# A nanobody against a cupin domain

Target, a cupin type-2 domain-containing protein from Gammaproteobacteria: MIKTRIIETAIDENGNSYIFLDKEQTGWDLPGHTITDLFFSEQCPPDMLATNHEMEDKNFNLKPNQLRFFRSDIFPTKPVYDKLPSDEKPKDFKTLFYHSTTTVDYVMVTRGEIVMIVADKKVTLKAGDVVIQRGAAHAWHNYTNEVATIMGVMIGVELPKQFKRIDTVQPD

Starting nanobody: EVQLVESGGGLVQTGDSLRLSCAASGSALSFYANAWFRQAPGKQRELVARVNQILSIDYADFAKVRFTISRDTAKQTVYLQMSSLRPEDTAVYYCAVQRDDTNYWGQGTQVTVSS

The predicted pose of the binder on its target:
């Protein structure tokens, strides 16, 4: 069970600093990874005096100007793929977890090693490496035997006309 | 092959709530996009809501406030919670899964909302 300590600081009505929140946040599981929600804002820029930064929905898509700070712990990918029945496996291993979101993302690898797949390219990333996602469809794969962690900020944006939703049911 | 079975439809009155269920075979919900569509008589099938394996969720404009898509991957079931139902919500509701660029459809469940 993935747990993250979150400390949030604030200023009071006189401008004095204090610790507003010190809590342990439990992640929630998806196939092959665990997501921990760290901070949510209904707007950019965030309101410095707002006191509720919880997102009610577990939804990775954001409305324009919404902001989310998140942690993702990505487990080894091969075991997840291998457990699928053969008639339920994607045709190409590289398409496993391939997706797009309605956001611009600022992401850092904070632990371990991860492979990002964009189109037919693979990029190996280590702790300290940064990715900026400007609507590109992508997948995160972990080809090691240990958990890898990414952390990032997602910002909801107005979508340009050429944006394509990937791995979603479309009308025929 | 993915098999989908919808349930929970019926005849209800304006203002009522219904929860539709869609049972999927195997692990289809864990790794693929899922959706609810609806088709009223004489109309084209239209999106109601969809969710993918990383919980990116989209709603049609008419559904944003009144309907909620969710799923339980342990039960391999996707749900559509419908509230504040109106006569214009009367339609056959279809569950769908996209796998390898192919949509798989259930047989549908009828929802009828009377005044």
């Amino acid at each position: 069970m993935i747990k993250t300590r979150i400390i949030e600081t604030a200023i009071d009505e006189n401008g004095n600093s204090y610790i507003f929140l010190d809590k342990e946040q439990t992640g929630w599981d998806l196939p092959g990874h665990t997501i921990t929600d760290l901070f949510f804002s209904e707007q950019c820029p965030p309101d410095m005096l707002a006191t509720n930064h919880e997102m009610e929905d577990k939804n990775f898509n954001l409305k324009p100007n919404q902001l989310r700070f998140f942690r993702s712990d990505i487990f080894p990918t091969k075991p997840v793929y291998d457990k699928l029945p053969s008639d339920e496996k994607p045709k190409d291993f590289k398409t496993l977890f391939y997706h797009s979101t309605t956001t611009v993302d600022y992401v850092m690898v904070t632990r371990g090693e991860i492979v990002m797949i964009v189109a037919d390219k693979k990029v190996t990333l280590k702790a300290g490496d940064v990715v900026i996602q400007r609507g590109a469809a992508h997948a995160w794969h972990n080809y090691t035997n240990e958990v890898a962690t990414i952390m990032g900020v997602m910002i909801g944006v107005e979508l340009p006309k050429q944006f394509k939703r990937i791995d979603t049911v479309q009308p025929d | 092959e993915v098999q989908l079975v919808e349930s929970g439809g019926g005849l209800v009155q304006t203002g009522d709530s219904l929860r539709l269920s869609c049972a999927a075979s195997g692990s289809a919900l864990s790794f693929y996009a899922n959706a609810w569509f609806r088709q009223a008589p004489g109309k084209q099938r239209e999106l109601v809501a969809r969710v993918n394996q990383i919980l990116s969720i989209d709603y049609a404009d008419f559904a944003k406030v009144r309907f909620t898509i969710s799923r339980d991957t342990a039960k391999q079931t996707v749900y559509l919670q419908m509230s504040s139902l109106r006569p214009e919500d009367t339609a056959v509701y279809y569950c769908a899964v996209q796998r390898d660029d192919t949509n798989y459809w259930g047989q549908g469940t009828q929802v009828t909302v009377s005044s």

Numbering is sequential along each chain, not by an antibody scheme. The nanobody's CDR1 meets target Pro31, Val80, Leu84, Glu88 and Phe97. CDR2 lies against target Trp28, Lys58 to Asn61, His99 and Arg165, while CDR3 reaches Asp87 to Lys91. All three loops touch the target's C-terminal tail.

Nothing here is measured: structures and effects on binding are all computed predictions. Each mutant is built on the reference, the best design so far, and its substitutions carry forward only if it improves on it.

## The tail and the CDR2 edge

The first mutant carries A33F, A35V and R50T. Binder Ala33 and Arg50 rest on target Thr168, with Arg50 near the like-charged target Arg165, and Ala35 touches target Val169. Predicted affinity comes out behind the reference. Phe33 now meets target Asp167, Val35 keeps its contact, and Thr50 hardly reaches the tail. Lost packing on target Thr168 may outweigh any relief from repulsion.

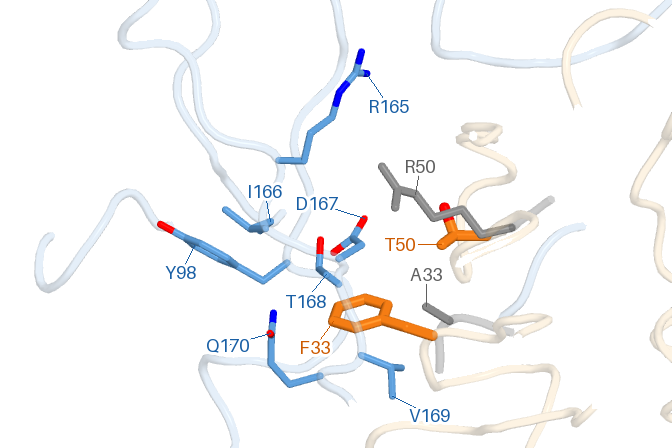
A33F and R50T near target Arg165 to Gln170, with old side chains gray, new ones orange and target residues blue. Dashes in these pictures mark polar contacts in a single prediction; the discussion ignores those that don't recur across predictions.

I54V and I57N replace binder Ile54, which touches target His99, and Ile57, whose backbone hydrogen-bonds to target Asn59 and Asn61. This sequence is predicted to bind more loosely. The model cannot place it reliably, so the cause stays open.

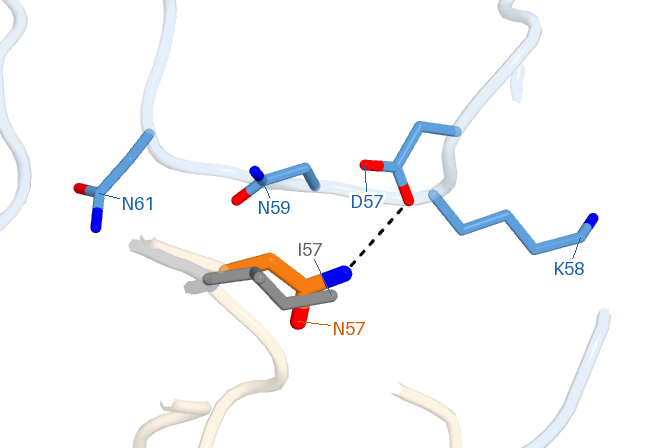
I57N beside target Lys58, Asn59 and Asn61.

Next come S30D, D58P and A96V. Binder Ser30 and Ala96 graze target Pro31 and Val169, respectively, while Asp58 hydrogen-bonds to target Asn61 and forms a salt bridge with Arg165. Predicted binding strength is far lower, with no dependable pose. Proline can supply neither of the aspartate's polar interactions, a plausible cause.

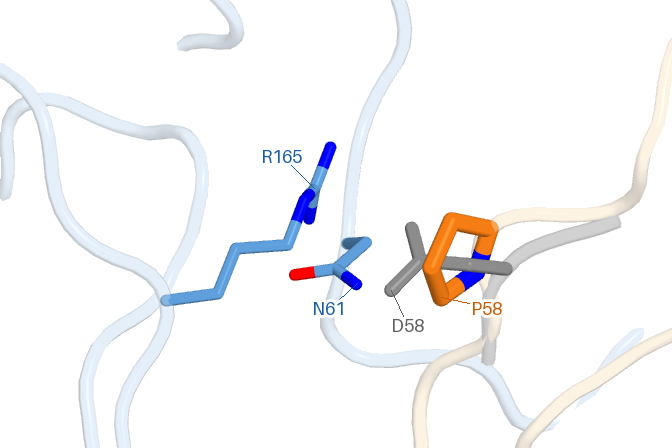
D58P laid onto the reference pose, near target Asn61 and Arg165.

## Around the Glu88 loop

A28I and Q98N alter binder Ala28, which only brushes target Glu88, and Gln98, which lies against target Thr168 and Val169 and bonds to the Thr168 backbone. Modelled affinity comes out ahead, and this mutant becomes the reference. Ile28 packs against target Glu88, Asn98 keeps only Val169, and binder Ile54 gains target Phe60. The added packing may outweigh the lost hydrogen bonds.

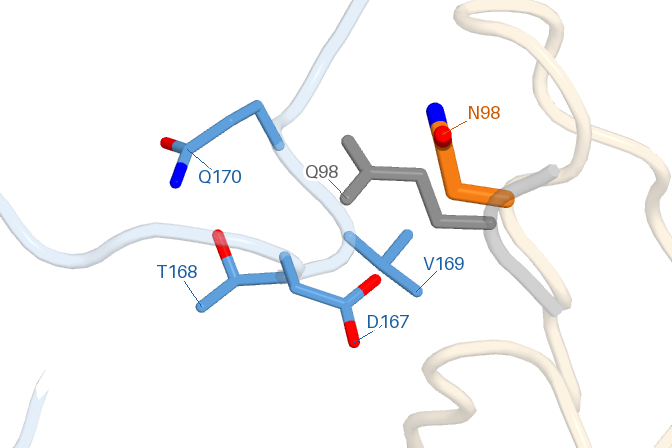
Q98N beside target Asp167 to Gln170.

G26S, L55I and R99T follow. Binder Gly26 skims target Glu88; Leu55 touches target Trp28 and Lys58 and pairs backbones with Phe60; Arg99 contacts target Glu88 and the Asp87 backbone. The sequence is expected to bind more loosely. Ser26 bonds to target Glu88 and Ile55 keeps the leucine's contacts, but Thr99 loses touch. This acidic loop probably suits the long, positive arginine better.

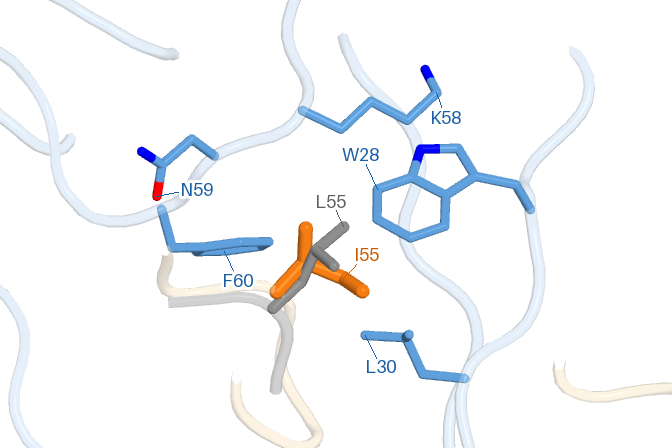
L55I among target Trp28, Leu30, Lys58 and Phe60.

G26N, Y32R and D58N change the same glycine, the salt-bridging binder Asp58, and Tyr32, which lies on target Glu88 and Pro90 and bonds to the Glu88 backbone. Computed binding strength falls far below the reference. Asn26 touches target Glu88, but Arg32 moves to target Ile166 and Asp167, and neutral Asn58 loses the salt bridge. Binder Phe31 also leaves target Pro31 and Val80, so the damage probably has several sources.

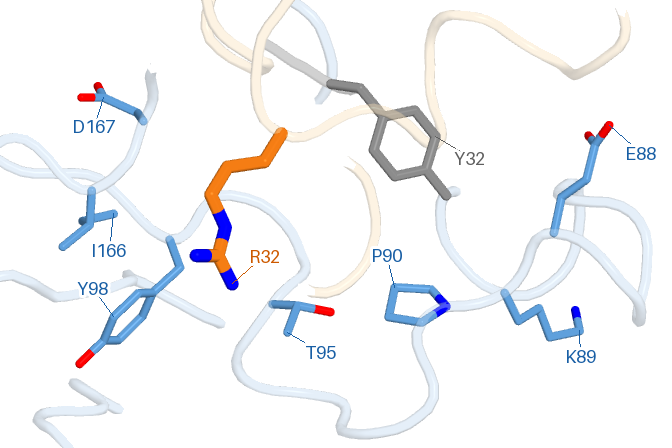
Y32R with target Glu88, Pro90, Ile166 and Asp167.

## The CDR2 turn and its neighbors

This mutant combines A33P, L55R and S56G. Binder Ala33 sits on target Thr168, Leu55 on target Trp28 and Lys58, and Ser56 lies loosely near target Asn59 to Asn61. Predicted affinity comes out ahead, making this the reference. Pro33 adds target Asp167, and Arg55 keeps the leucine's contacts while bonding to the backbone of target Asp57 and Lys58. Binder Gln53 also gains hydrogen bonds. Glycine may ease the turn, though no substitution is isolated.

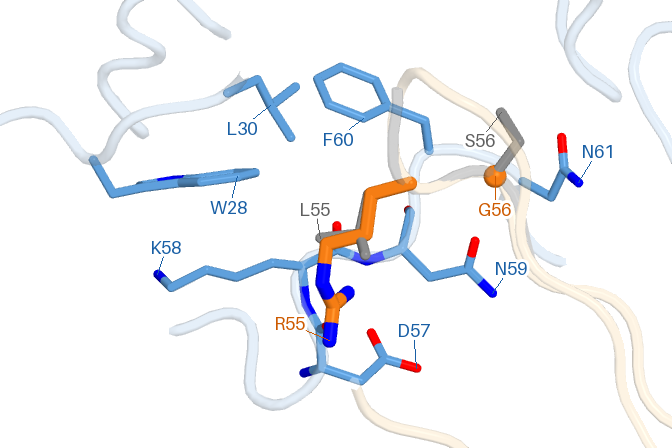
L55R and S56G beside target Trp28 and Asp57 to Asn61.

F31Y, R55L and D100T come next. Binder Phe31 nestles among target Pro31, Val80, Leu84, Leu96 and Phe97; Arg55 has the contacts just described; Asp100 holds target Lys91. The sequence is predicted to bind far more loosely and has no reliable pose. Leu55 served in earlier references, so a hydroxyl in the hydrophobic pocket or the lost charge beside target Lys91 seems a likelier cause.

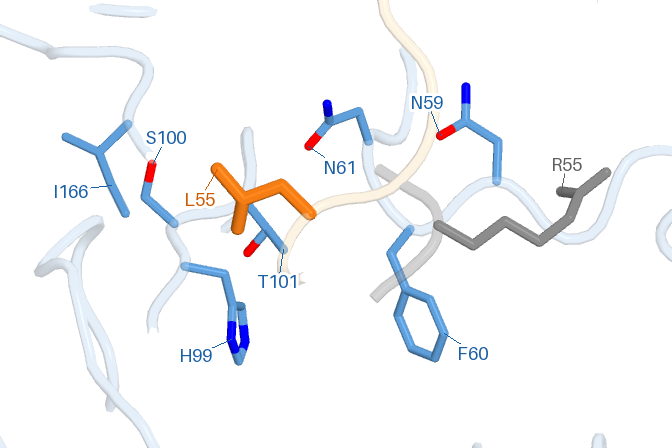
R55L laid onto the reference pose, near target Phe60, Asn61 and His99.

Y32W, N34Q and D58Y replace binder Tyr32, now bonded to the backbone of target Glu88 and Lys89, Asn34, marginally touching target Val169, and Asp58, paired with target Arg165. Modelled binding strength is far lower, and the placement is uncertain. Removing the salt bridge is again a suspect, alongside the bulkier ring at 32.

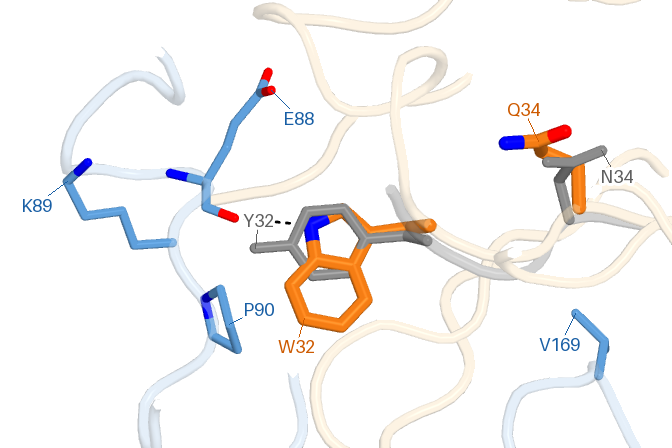
Y32W and N34Q near target Glu88 to Pro90 and Val169.

N34T, R55G and G56S alter binder Asn34 and Gly56, both with only faint contacts, and Arg55, which lies on target Trp28. Predicted affinity comes out behind. Thr34 and Ser56 remain peripheral, while Gly55 gives up target Trp28 and the backbone pairing with Phe60. Position 55 probably needs a side chain to seat the turn.

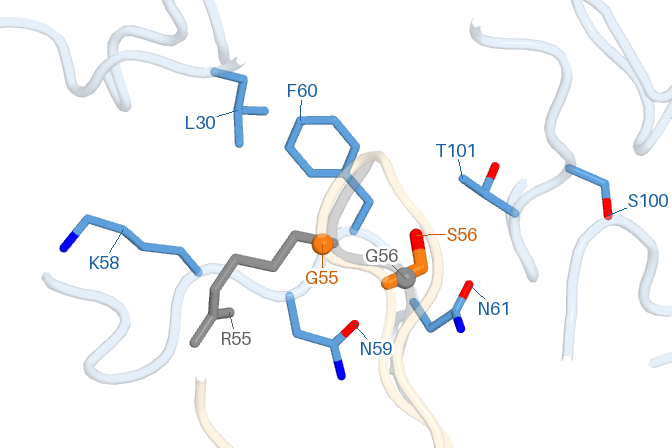
R55G and G56S beside target Lys58 to Asn61.

S30V and A35L enlarge binder Ser30, at the edge of target Pro31, and Ala35, on target Val169. The sequence is computed to bind more loosely. Val30 gains packing on target Pro31, but Leu35 makes no lasting contact and binder Arg50 loses target Thr168. The tail may fit best over a small residue at 35.

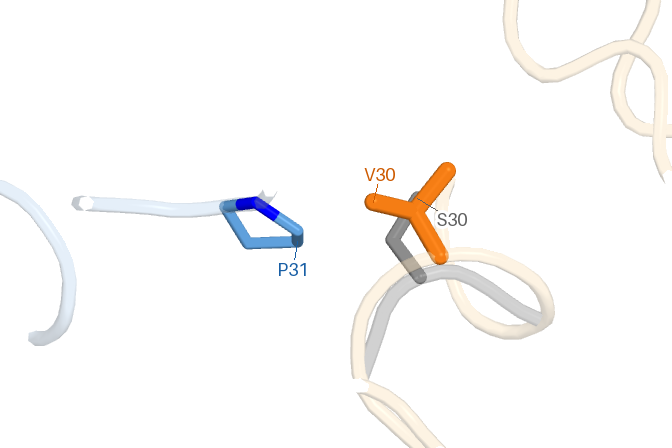
S30V next to target Pro31.

P33A, R55G and G56S change binder Pro33, on target Asp167 and Thr168, Arg55, on target Trp28, and the lightly engaged Gly56. Predicted binding strength is lower than for the reference. Ala33 keeps the proline's contacts, whereas Gly55 again loses target Trp28 and Phe60. The repeat implicates the Gly55 and Ser56 pair.

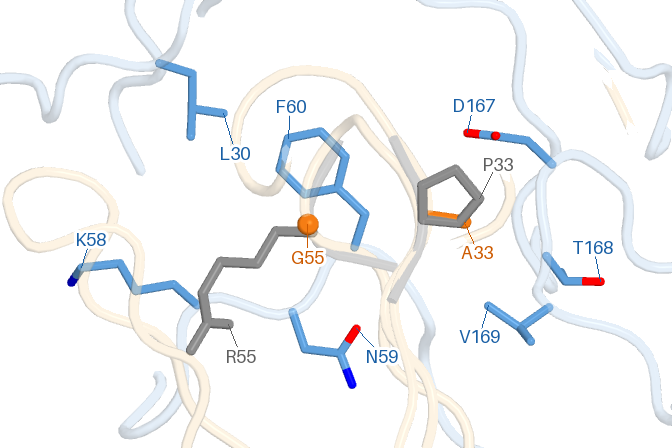
R55G and P33A with target Lys58 to Phe60 and Asp167 to Val169.

## The His99 surface and the Lys91 contact

I54M and D100Y replace binder Ile54, on target Phe60 and His99, and Asp100, on target Lys91. Modelled affinity comes out behind. Met54 trades target Phe60 for His33 and Phe97, and Tyr100 spreads over target Lys89 to Lys91. The broader contact may not compensate for removing a negative charge near these lysines.

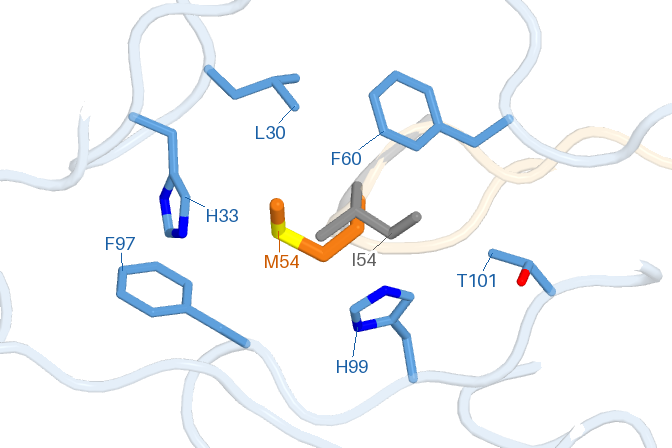
I54M among target His33, Phe60, Phe97 and His99.

R55Y, D100Q and N103L remove binder Arg55 from target Trp28, Asp100 from target Lys91, and Asn103, which hydrogen-bonds to target Asp172 and the Gln170 backbone. The sequence is predicted to bind far more loosely, without a trustworthy pose. Leucine's side chain cannot form those bonds and glutamine lacks the charge, but the cause cannot be assigned.

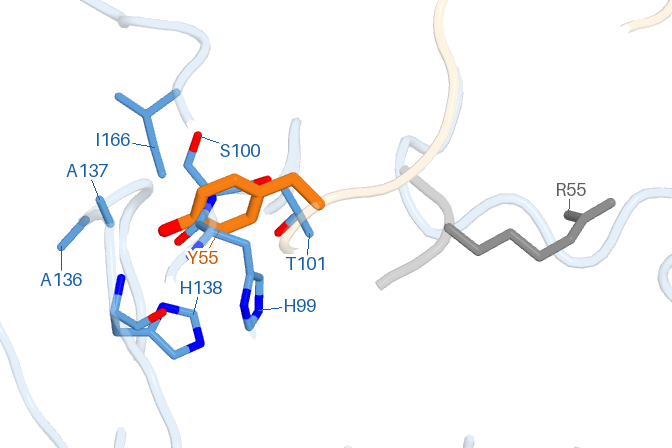
R55Y laid onto the reference pose, near target His99 to Thr101 and Ile166.

Y32R and P33F change binder Tyr32, on target Glu88 to Pro90, and Pro33, on target Asp167 and Thr168. Expected binding strength is lower. Phe33 adds target Val169, but Arg32 again drifts toward the tail, and binder Phe31 loses target Pro31, Val80 and Leu84. Both Arg32 mutants disturb Phe31, suggesting that the tyrosine helps position its neighbor.

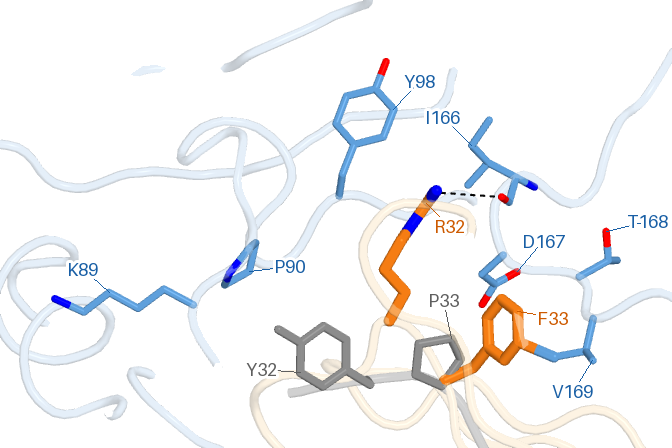
P33F and Y32R with target Lys89, Pro90 and Ile166 to Val169.

I54M returns with R55N, altering the binder residues on target Phe60 and His99 and on Trp28 and Lys58, respectively. Predicted affinity comes out about even, and the reference stays. Met54 repeats its earlier contacts, while Asn55 keeps target Trp28 and bonds to the backbone of Lys58 and Phe60. Position 55 apparently needs no positive charge, and D100Y looks the likelier liability in the earlier Met54 mutant.

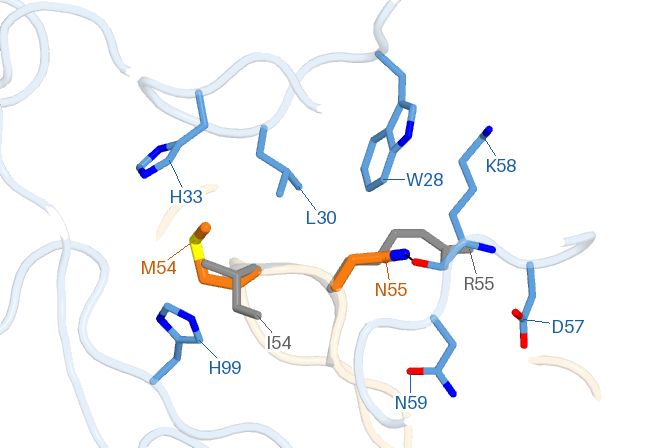
R55N and I54M with target Trp28, His33, Lys58 and His99.

## The Phe97 patch and the rim

Q53F and N98T replace binder Gln53, which hydrogen-bonds to target Asp167 and the backbone of Thr95 and Phe97, and Asn98, on target Val169. The sequence is predicted to bind more tightly and becomes the reference. Phe53 packs among target Leu30, Pro31, His33 and Phe97, while Thr98 keeps the Val169 contact. Covering this largely hydrophobic patch with a ring probably outweighs the lost hydrogen bonds.

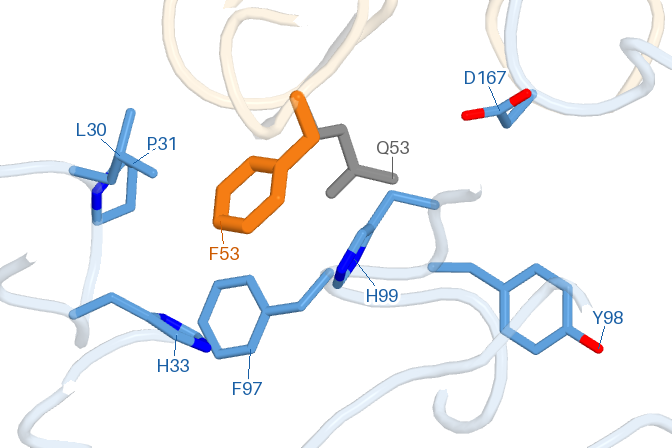
Q53F among target Leu30, Pro31, His33 and Phe97.

G26L, N34T and I57A alter binder Gly26 and Asn34, which graze target Glu88 and Val169, respectively, and Ile57, on target Asn59. Computed binding strength is higher, and the substitutions are kept. Leu26 packs against target Glu88, Thr34 stays peripheral, and Ala57 preserves the backbone bonds to target Asn59 and Asn61. Binder Ser27 and Ile28 gain hydrogen bonds to target Glu88, so a better-seated CDR1 is the likely reason.

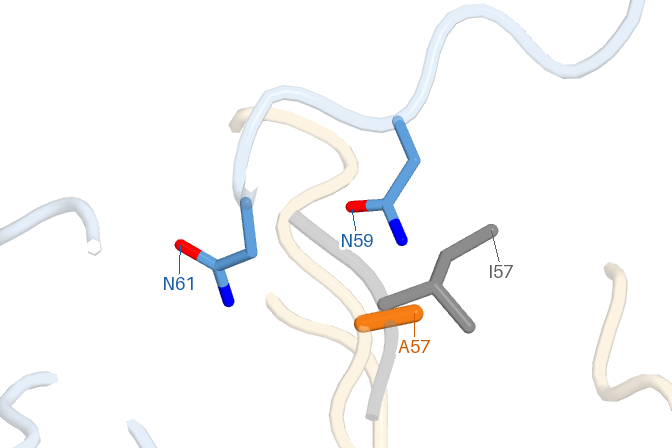
I57A beside target Asn59 and Asn61.

## The whole interface

That last mutant is the best overall, with a confidently modelled interface and predicted binding far stronger than at the start. It carries G26L, A28I, A33P, N34T, Q53F, L55R, S56G, I57A and Q98T.

Final nanobody: EVQLVESGGGLVQTGDSLRLSCAASLSILSFYPTAWFRQAPGKQRELVARVNFIRGADYADFAKVRFTISRDTAKQTVYLQMSSLRPEDTAVYYCAVTRDDTNYWGQGTQVTVSS

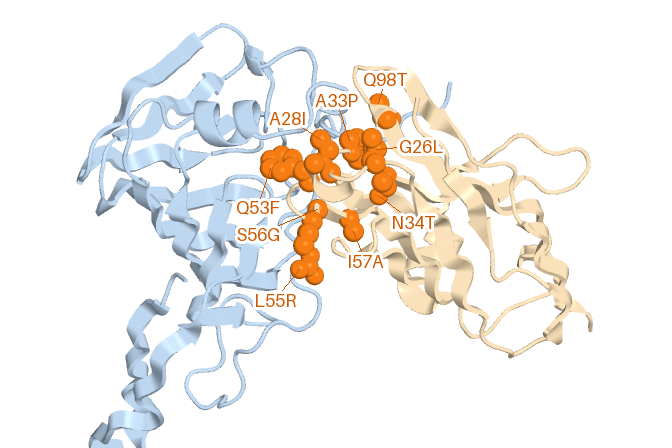
The final complex, target pale blue and binder pale orange, with side chains that differ from the start as orange spheres.

The substitutions come in groups, so individual preferences are inferences. The predictions favor a hydrophobic center, with binder Phe31 and Phe53 against target Pro31 and Phe97, and Ile54 beside them. Along the target's Glu88 loop they favor aliphatic residues at binder 26 and 28, with Tyr32 and Arg99. Around the rim they favor binder Asp58 opposite target Arg165, Asp100 beside target Lys91, and Asn103 bonding to the tail. Binder 55 and 57 pair with the target through their backbones; 55 also needs a side chain reaching target Trp28, as arginine, asparagine or leucine does, while alanine suffices at 57.

The predictions weigh against replacing either aspartate or Tyr32, placing glycine at 55 with serine at 56, and enlarging the compact residues at 33 and 35 that support the target's tail.